# An antibody Fv against a bacterial DUF4160 domain-containing protein

The starting design was an antibody Fv, with heavy (HC) and light (LC) variable domains, set against a helix and the following loop of a bacterial DUF4160 domain-containing protein.

Target sequence: MPKISEFFGIRIFMYWNDHNPPHFHAEYNDLKALISIQDGVVIEGMLPNRQLKLVLAWCEIHKSELMENWLIAEQHGEIHKIKPLQ

Starting design: VH: EVQLVQSGAEVKKPGESLKISCKGSGYTFTNYLIGWVRQMPGKGLEWMGDINPKELKTTYSEKFKVQVTISADKSISTAYLQWSSLKASDTAMYYCARRNTNRKSPVLLALEYWGQGTLVTVSS VL: DIVMTQTPLSLSVTPGQPASISCRSSQSLELYNGVSLLHWYLQKPGQSPQLLIYKASNRLSGVPDRFSGSGSGTDFTLKISRVEAEDVGVYYCSQVRHLPITFGQGTKVEIK

Co-folded model of the target and the binder:
């Protein structure tokens, strides 16, 4: 399971052969959410409000890199890590 | 000094098996996809499939999916293209090429570096 | 599968004259940022294909400035402002936006 970033106890993953729309997975403790890259919203699951705000900010900062990773993942290339929120 | 060196030309009969190779050097082999491209005599280029040599994940063009097997041995930086039973219609030039999957590279996903080709001739 | 259609399939050019090759895709090749994942290759006689133009319009390092690519979405053009003897070969457009990767039929450029 390719982890692409981690910050403030939140782990971020992206997978090959995932369905549209372009998204990533965020996990905090036992909670999981799917985040739409382009819209910056939760499309499935949930995170606590504080962690969700951090994830959405990180998503906006790195939107271009996330979309490039999605393209690479669609073609089974190596998905690259993205700088953590600092 | 990225190089892809392919195994030599092959002359085969229908029904025989064949495994041809593509050895990469001058770069970290597991960081890039290796694709295979067929060129039938006097014809254009056809993408056959890729392998991700780090994860050993193959992706095939539907046309070639049941006709060939793509594999790799990352310990020797080599990708392979293999037929279990050759047909006369498999007569072609076969190229390997490195696909750039570096997110920051200007040539993203392009077939950037090509091997010299392996001519396979299948005749009865 | 995305069909790539090149015209003409063959082109005979007097040295020093311009050449133009069209490539059309059956679907848009644009990314979310407007960039088209369309590449041009040249296969010189007896050689492997080599990357010439990437992302529709960008020359690879070492490619002469007489080569230019243009277009976006579904319609693309490769131009050679003054064809030289070393430009002889078959030119292919290719898309990598979606799998399977597909190529145009090729355009053979010859010197008269």
């Amino acid at each position: 399971m390719p982890k692409i970033s981690e910050f403030f106890g939140i782990r971020i993953f992206m997978y090959w052969n995932d369905h549209n729309p372009p998204h990533f997975h965020a996990e905090y403790n036992d909670l999981k959410a799917l985040i739409s890259i382009q819209d910056g919203v939760v499309i499935e699951g949930m995170l606590p409000n504080r962690q969700l705000k951090l994830v959405l900010a990180w998503c906006e900062i790195h939107k271009s890199e996330l979309m490039e990773n999605w393209l690479i993942a669609e073609q089974h290339g190596e998905i690259h890590k993205i700088k953590p929120l600092q | 000094e990225v190089q892809l060196v392919q195994s030599g030309a092959e002359v085969k009969k229908p029904g025989e098996s064949l495994k041809i190779s593509c050895k990469g050097s001058g770069y970290t082999f597991t960081n890039y996809l290796i694709g295979w491209v067929r060129q039938m005599p006097g014809k254009g280029l056809e993408w056959m499939g890729d392998i991700n040599p780090k994860e050993l994940k193959t992706t095939y063009s539907e046309k070639f999916k049941v006709q060939v097997t793509i594999s790799a041995d990352k310990s020797i930086s080599t990708a392979y293209l293999q037929w279990s039973s050759l047909k006369a219609s498999d007569t072609a030039m076969y190229y390997c090429a490195r696909r750039n999957t570096n997110r920051k590279s200007p040539v993203l996903l392009a077939l950037e570096y090509w091997g010299q080709g392996t001519l396979v001739t299948v005749s009865s | 599968d995305i069909v790539m259609t090149q015209t003409p399939l063959s082109l005979s050019v007097t040295p020093g004259q311009p050449a133009s090759i069209s490539c059309r895709s059956s679907q848009s090749l644009e990314l979310y940022n407007g960039v088209s994942l369309l590449h041009w290759y040249l296969q010189k006689p007896g050689q492997s294909p080599q990357l010439l133009i990437y992302k529709a319009s960008n020359r690879l390092s070492g490619v002469p400035d007489r080569f230019s690519g243009s277009g976006s979405g579904t319609d693309f053009t490769l131009k050679i402002s003054r064809v030289e003897a070393e430009d002889v070969g078959v030119y292919y457009c290719s898309q990598v936006r979606h799998l399977p990767i597909t190529f145009g039929q090729g355009t053979k450029v010859e010197i008269k």

Binder residues carry the prefix HC or LC, and unprefixed residues belong to the target. Numbering is sequential along each chain.

On the helix, HC Leu109, LC Leu31 and LC Leu37 gathered around Leu71, while HC Leu108 lay against Ile72. HC Arg99 and the backbone of LC Val96 hydrogen-bonded to Gln75, and CDR-H2 met the loop at His76 and Glu78. All structures and outcomes described here were computationally predicted, not measured.

## HC Lys54Phe + LC Tyr32Asp + LC Arg97Gln

HC Lys54 formed a salt bridge with Glu78, LC Tyr32 hydrogen-bonded to Ser64 and touched Met67, and LC Arg97 grazed the helix. In complex with the target, this combination was predicted to reduce affinity, and the starting design remained the current lead. The mutant could not be placed reliably, so its contacts offered no explanation.

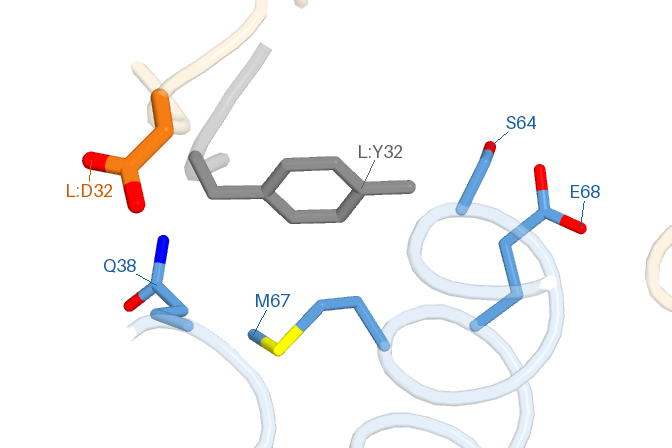
LC Tyr32Asp, overlaid on the earlier pose, with the old side chain gray, the new one orange, and target Gln38, Ser64, Met67 and Glu68 blue. These views use one predicted model apiece and draw its polar contacts as dashes; the text counts only contacts that most of the models share.

## HC Pro53Leu + HC Thr101Tyr + LC Ser36Asn

HC Thr101, in CDR-H3, touched Gly77 and bonded through its backbone to His80; the other two residues had no steady contact. These mutations were expected to improve binding, and all were carried forward. HC Tyr101 kept both interactions and added Ile72 and Glu78, while CDR-L1 gained contacts around Glu68. The broad ring plausibly covered more of the junction of helix and loop, although its contribution was not isolated here.

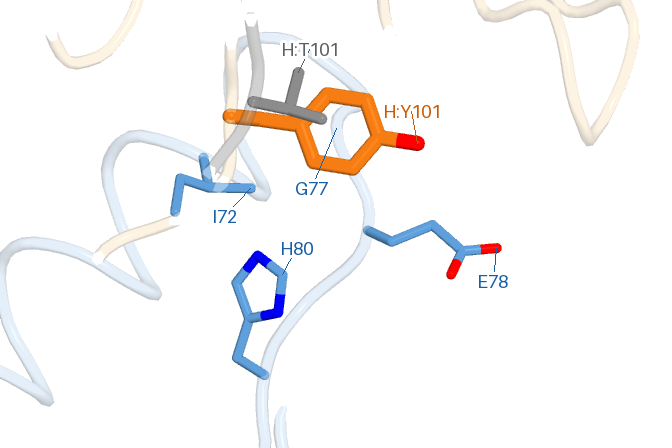
HC Thr101Tyr with target Ile72, Gly77, Glu78 and His80.

## LC Tyr32Arg

In CDR-L1, LC Tyr32 now rested on Ser64 and Glu68, hydrogen-bonding to the latter. In predicted binding, arginine made the Fv far inferior to the current lead. It touched Gln38 instead, and both HC Leu108 and LC Leu31 lost Leu71. The ring may have helped seat the helix in a way that a flexible cation could not.

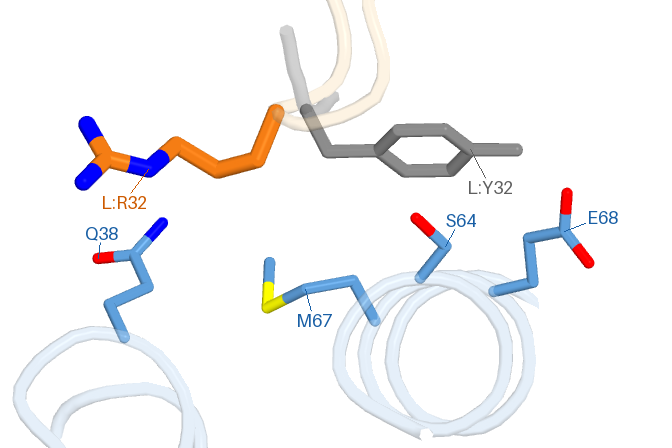
LC Tyr32Arg with target Gln38, Ser64, Met67 and Glu68.

## HC Arg103His + LC Val96Ile

HC Arg103 formed a salt bridge with Glu65, hydrogen-bonded to Asn69 and the Lys81 backbone, and touched Glu68, Ile72 and His80. LC Val96 bonded to Gln75 through its backbone. The pair was modelled as affinity-enhancing and was kept.

HC His103 touched only His80, and LC Ile96 retained the backbone bond. LC Arg97 gained a salt bridge with Glu74, while HC Lys54 lost its bridge and HC Tyr101 its bond to His80. These contacts did not readily explain the gain, and neither mutation was tried alone.

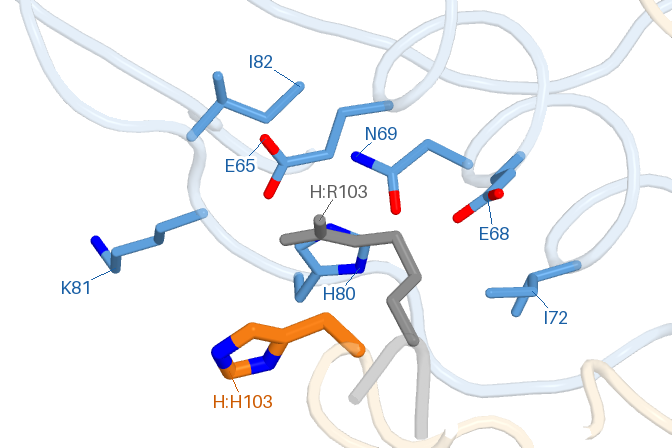
HC Arg103His with target residues including Glu65, Asn69, His80 and Lys81.

## HC Lys57Tyr + LC Leu31Tyr + LC Leu37Met

HC Lys57 lay against His76, LC Leu31 against Met67, Glu68 and Leu71, and LC Leu37 against Leu71. The combination was expected to weaken binding. LC Tyr31 hydrogen-bonded to the helix backbone and the other new residues kept their partners, but HC Leu108 lost Leu71 and HC Leu109 lost Ile72. Added bulk may have shifted the helix against CDR-H3.

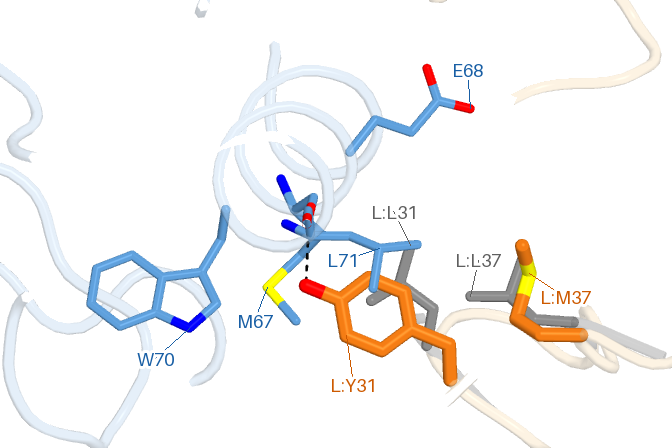
LC Leu31Tyr + LC Leu37Met with target Met67, Glu68, Trp70 and Leu71.

## HC Asn102Leu

HC Asn102, in CDR-H3, had no steady target contact. Leucine left predicted binding about on par with the current lead and was not adopted. It also found no partner, although HC His103 gained a hydrogen bond to His80. This side chain probably lay outside the working interface.

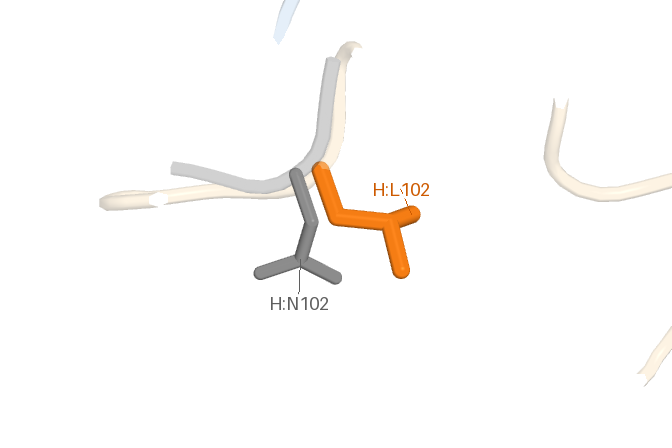
HC Asn102Leu, with no target residue close enough to draw.

## HC Leu33Asn

HC Leu33, in CDR-H1, only brushed Gln75, His76 and Gly77. The mutation was computed to be strongly affinity-reducing. Yet the asparagine hydrogen-bonded to the His76 backbone, and HC Lys54 regained its salt bridge. Perhaps stripping water from the amide cost more than the new bond repaid; the contacts alone did not account for the loss.

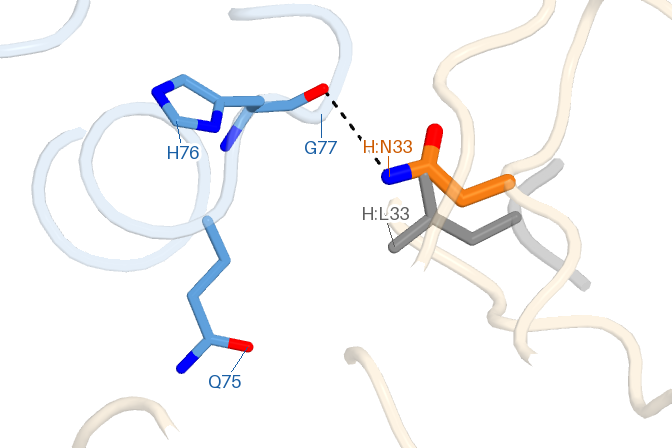
HC Leu33Asn with target Gln75, His76 and Gly77.

## LC Arg97Glu

LC Arg97, in CDR-L3, formed a salt bridge with Glu74. Reversing its charge was expected to weaken binding greatly. The glutamate lost the bridge and merely skimmed Leu71, Glu74 and Gln75. Repulsion between neighbouring carboxylates was a likely cause.

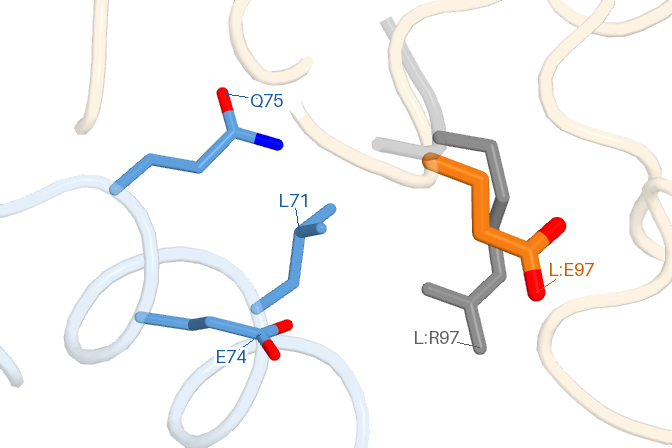
LC Arg97Glu with target Leu71, Glu74 and Gln75.

## HC Asn52Ile + LC Tyr32Leu

HC Asn52 hydrogen-bonded to Glu78 and the His76 backbone, while LC Tyr32 lay on Lys63, Ser64 and Met67. In modelled binding, this mutant fell far below the current lead. No dependable pose emerged. Neither new side chain could form hydrogen bonds, a possible reason, but their effects could not be separated.

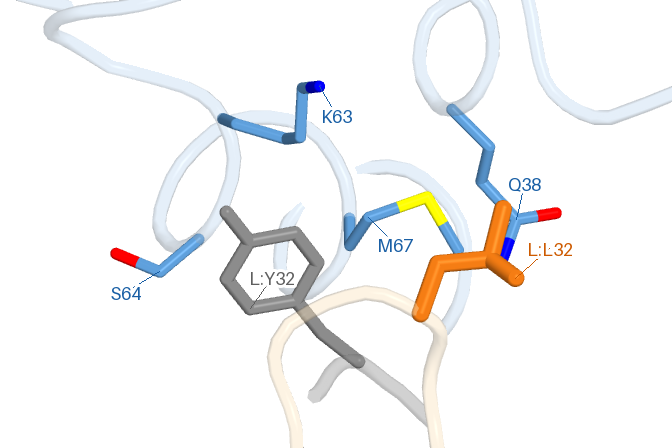
LC Tyr32Leu, overlaid on the earlier pose, with target Gln38, Lys63, Ser64 and Met67.

## HC Lys57Arg + HC Leu109Gly

HC Lys57 touched His76, and HC Leu109 sat against Leu71, Ile72 and Gln75. The pair was predicted to reduce affinity sharply. The binding geometry became uncertain. Glycine would remove a central hydrophobic side chain and loosen CDR-H3, although the arginine may also have contributed.

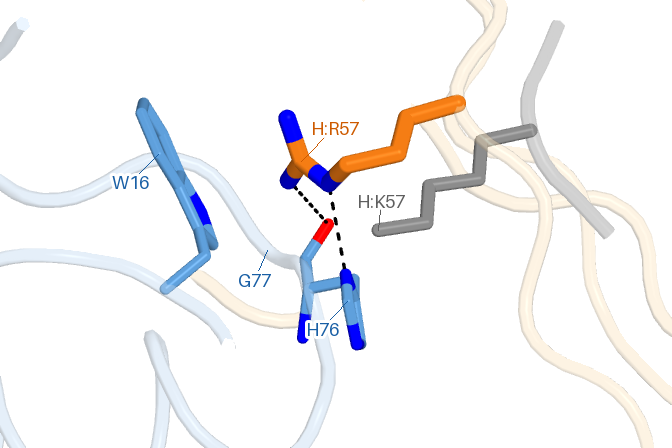
HC Lys57Arg with target Trp16, His76 and Gly77.

## HC Leu56Gly + HC Leu108Phe + LC Leu99Arg

HC Leu56 had no steady partner, HC Leu108 covered Glu68, Leu71 and Ile72, and LC Leu99 touched Gln75. These mutations were expected to weaken binding severely. The complex could not be modelled with confidence. Larger side chains may have crowded the helix, but no single mutation could be blamed.

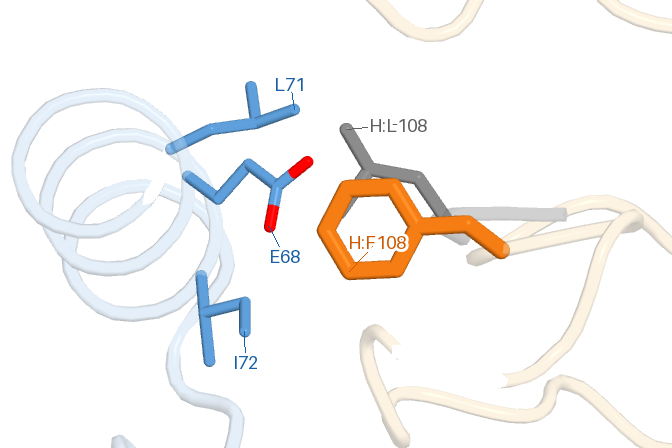
HC Leu108Phe with target Glu68, Leu71 and Ile72.

## HC Asn100Asp + HC Tyr101Leu + LC Leu31Tyr

HC Asn100 made no lasting contact, HC Tyr101 covered Ile72, Gly77 and Glu78, and LC Leu31 met Met67, Glu68 and Leu71. The mutant was predicted to be an inferior binder to the current lead. HC Leu101 lost Ile72 but recovered the backbone bond to His80, and HC Asp100 stayed unengaged. LC Tyr31 again bonded to the helix backbone while HC Leu108 lost Leu71, a recurrence suggesting that this tyrosine disturbed nearby packing.

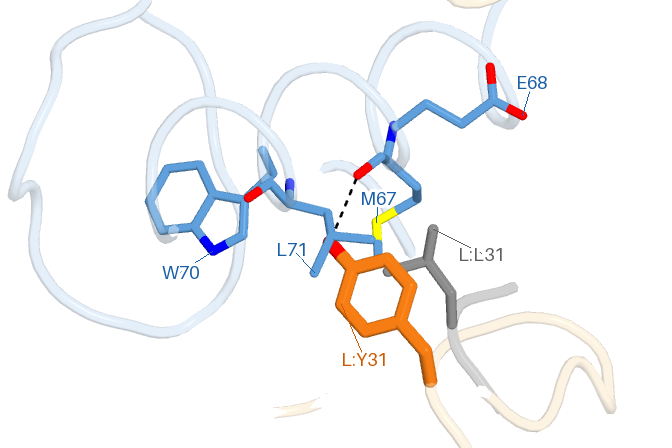
LC Leu31Tyr with target Met67, Glu68, Trp70 and Leu71.

## LC Asn33Glu

LC Asn33, in CDR-L1, had no steady target contact. The mutation was computed to be affinity-enhancing and joined the current lead. The glutamate likewise had no regular partner, and the bridge from LC Arg97 to Glu74 disappeared. Direct contacts left this gain unexplained.

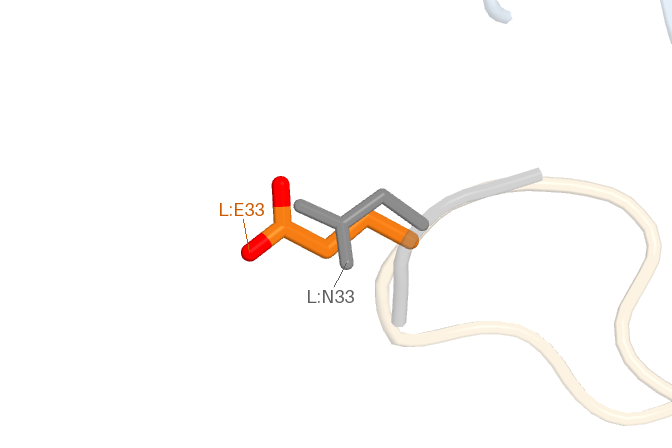
LC Asn33Glu, with no target residue near enough to show.

## HC Arg99Pro + LC Leu31Ile

HC Arg99, in CDR-H3, hydrogen-bonded to Gln75, and LC Leu31 rested on Met67, Glu68 and Leu71. The pair was expected to weaken binding greatly. No reliable placement was found. Proline would remove the hydrogen-bonding side chain and constrain the loop, although isoleucine's different branching could also have mattered.

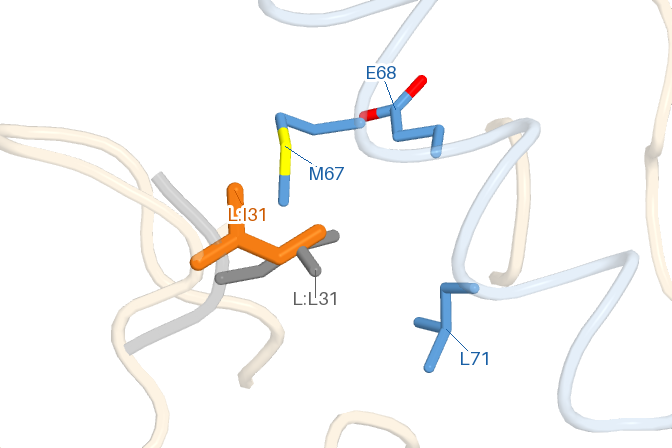
LC Leu31Ile with target Met67, Glu68 and Leu71.

## HC Arg99Asp

Here the arginine that bonded to Gln75 was changed alone. In computed binding, aspartate made the Fv far inferior to the current lead. The pose was again uncertain. A short, acidic side chain probably could not reach Gln75 in the same way, and it brought negative charge toward a glutamate-rich surface.

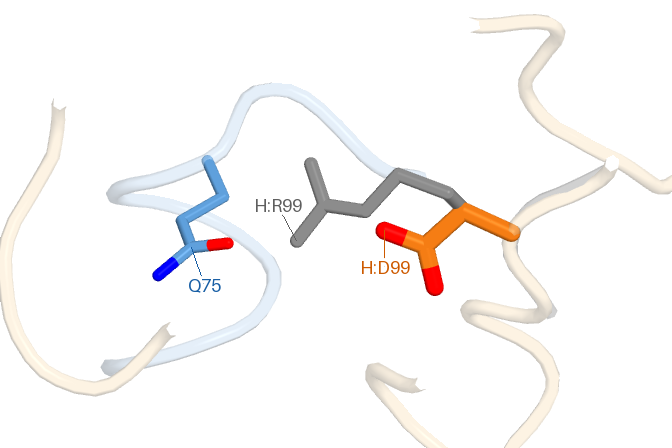
HC Arg99Asp, overlaid on the earlier pose, with target Gln75.

## HC Glu55Asp + HC Leu109Phe + LC Leu31Thr

HC Glu55 lay near the like-charged Glu78, while HC Leu109 and LC Leu31 covered the helix around Leu71. The combination was modelled as strongly affinity-reducing. HC Asp55 withdrew from Glu78 and HC Phe109 kept the leucine's partners, but LC Thr31 retained only Leu71. HC Asn52, HC Lys57 and HC Tyr101 also lost contacts, suggesting that the altered side-chain sizes had shifted the fit.

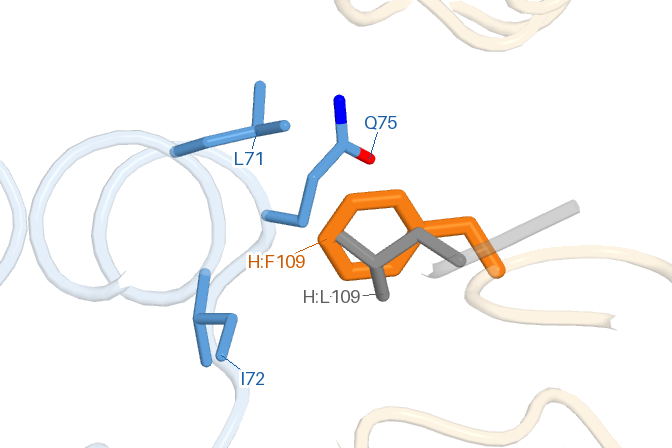
HC Leu109Phe with target Leu71, Ile72 and Gln75.

## HC Tyr101Leu

HC Tyr101 spanned Ile72, Gly77 and Glu78. On its own, leucine was expected to weaken binding greatly. It reached only Gly77, while HC Asn52 lost its bond to Glu78 and HC Lys57 left His76. Like the original threonine, leucine appeared unable to span helix and loop as the ring did.

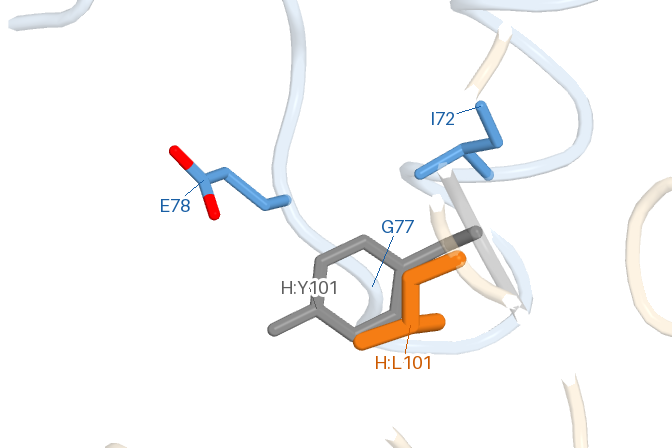
HC Tyr101Leu with target Ile72, Gly77 and Glu78.

## LC Leu99Thr

LC Leu99, in CDR-L3, lay against Gln75. In predicted binding, threonine made the Fv inferior to the current lead. The shorter side chain scarcely reached Gln75, probably leaving that hydrogen-bonded glutamine less well enclosed.

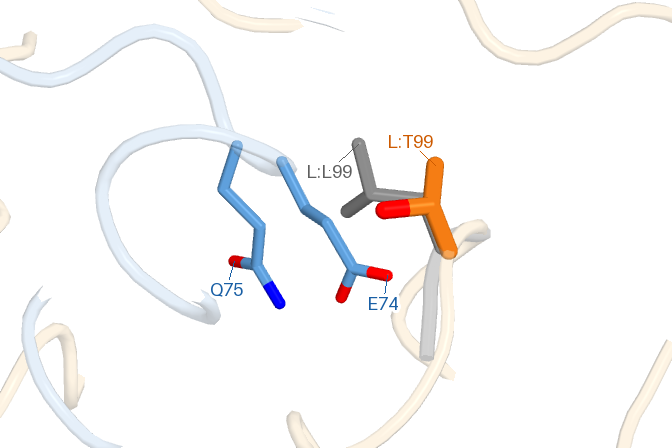
LC Leu99Thr with target Glu74 and Gln75.

## The final design

The best design carried HC Pro53Leu + HC Thr101Tyr + HC Arg103His + LC Asn33Glu + LC Ser36Asn + LC Val96Ile. It was predicted to bind far better than the starting Fv, with a confidently modelled interface.

Final sequence: VH: EVQLVQSGAEVKKPGESLKISCKGSGYTFTNYLIGWVRQMPGKGLEWMGDINLKELKTTYSEKFKVQVTISADKSISTAYLQWSSLKASDTAMYYCARRNYNHKSPVLLALEYWGQGTLVTVSS VL: DIVMTQTPLSLSVTPGQPASISCRSSQSLELYEGVNLLHWYLQKPGQSPQLLIYKASNRLSGVPDRFSGSGSGTDFTLKISRVEAEDVGVYYCSQIRHLPITFGQGTKVEIK

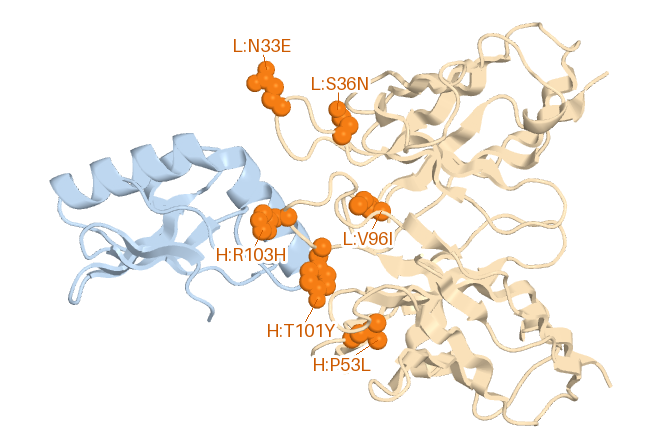
The final complex, with the target pale blue, the binder pale orange and side chains that differ from the start as orange spheres.

## What this target wants from a binder

Along the helix, the predictions favored aliphatic cover for Leu71 and Ile72, supplied by HC Leu108, HC Leu109, LC Leu31 and LC Leu37, although these were changed only in combinations. Single mutations supported an aromatic ring on either side: LC Tyr32 at Ser64, Met67 and Glu68, and HC Tyr101 between Ile72 and the loop.

Around Gln75, they favored the long hydrogen-bond donor HC Arg99 with nonpolar neighbours at HC Leu33 and LC Leu99. The best design also kept polar partners for the loop, with HC Asn52 and HC Thr59 bonded to His76.

The predictions disfavored acidic replacements for HC Arg99 or LC Arg97, loss of either tyrosine ring, and combinations that resized the central leucines. Extra polar contacts were a poor guide, since the salt bridge from HC Lys54 to Glu78 returned in several mutants predicted to bind more weakly. Preserving the close fit around Leu71, Ile72 and Gln75 appeared to matter more.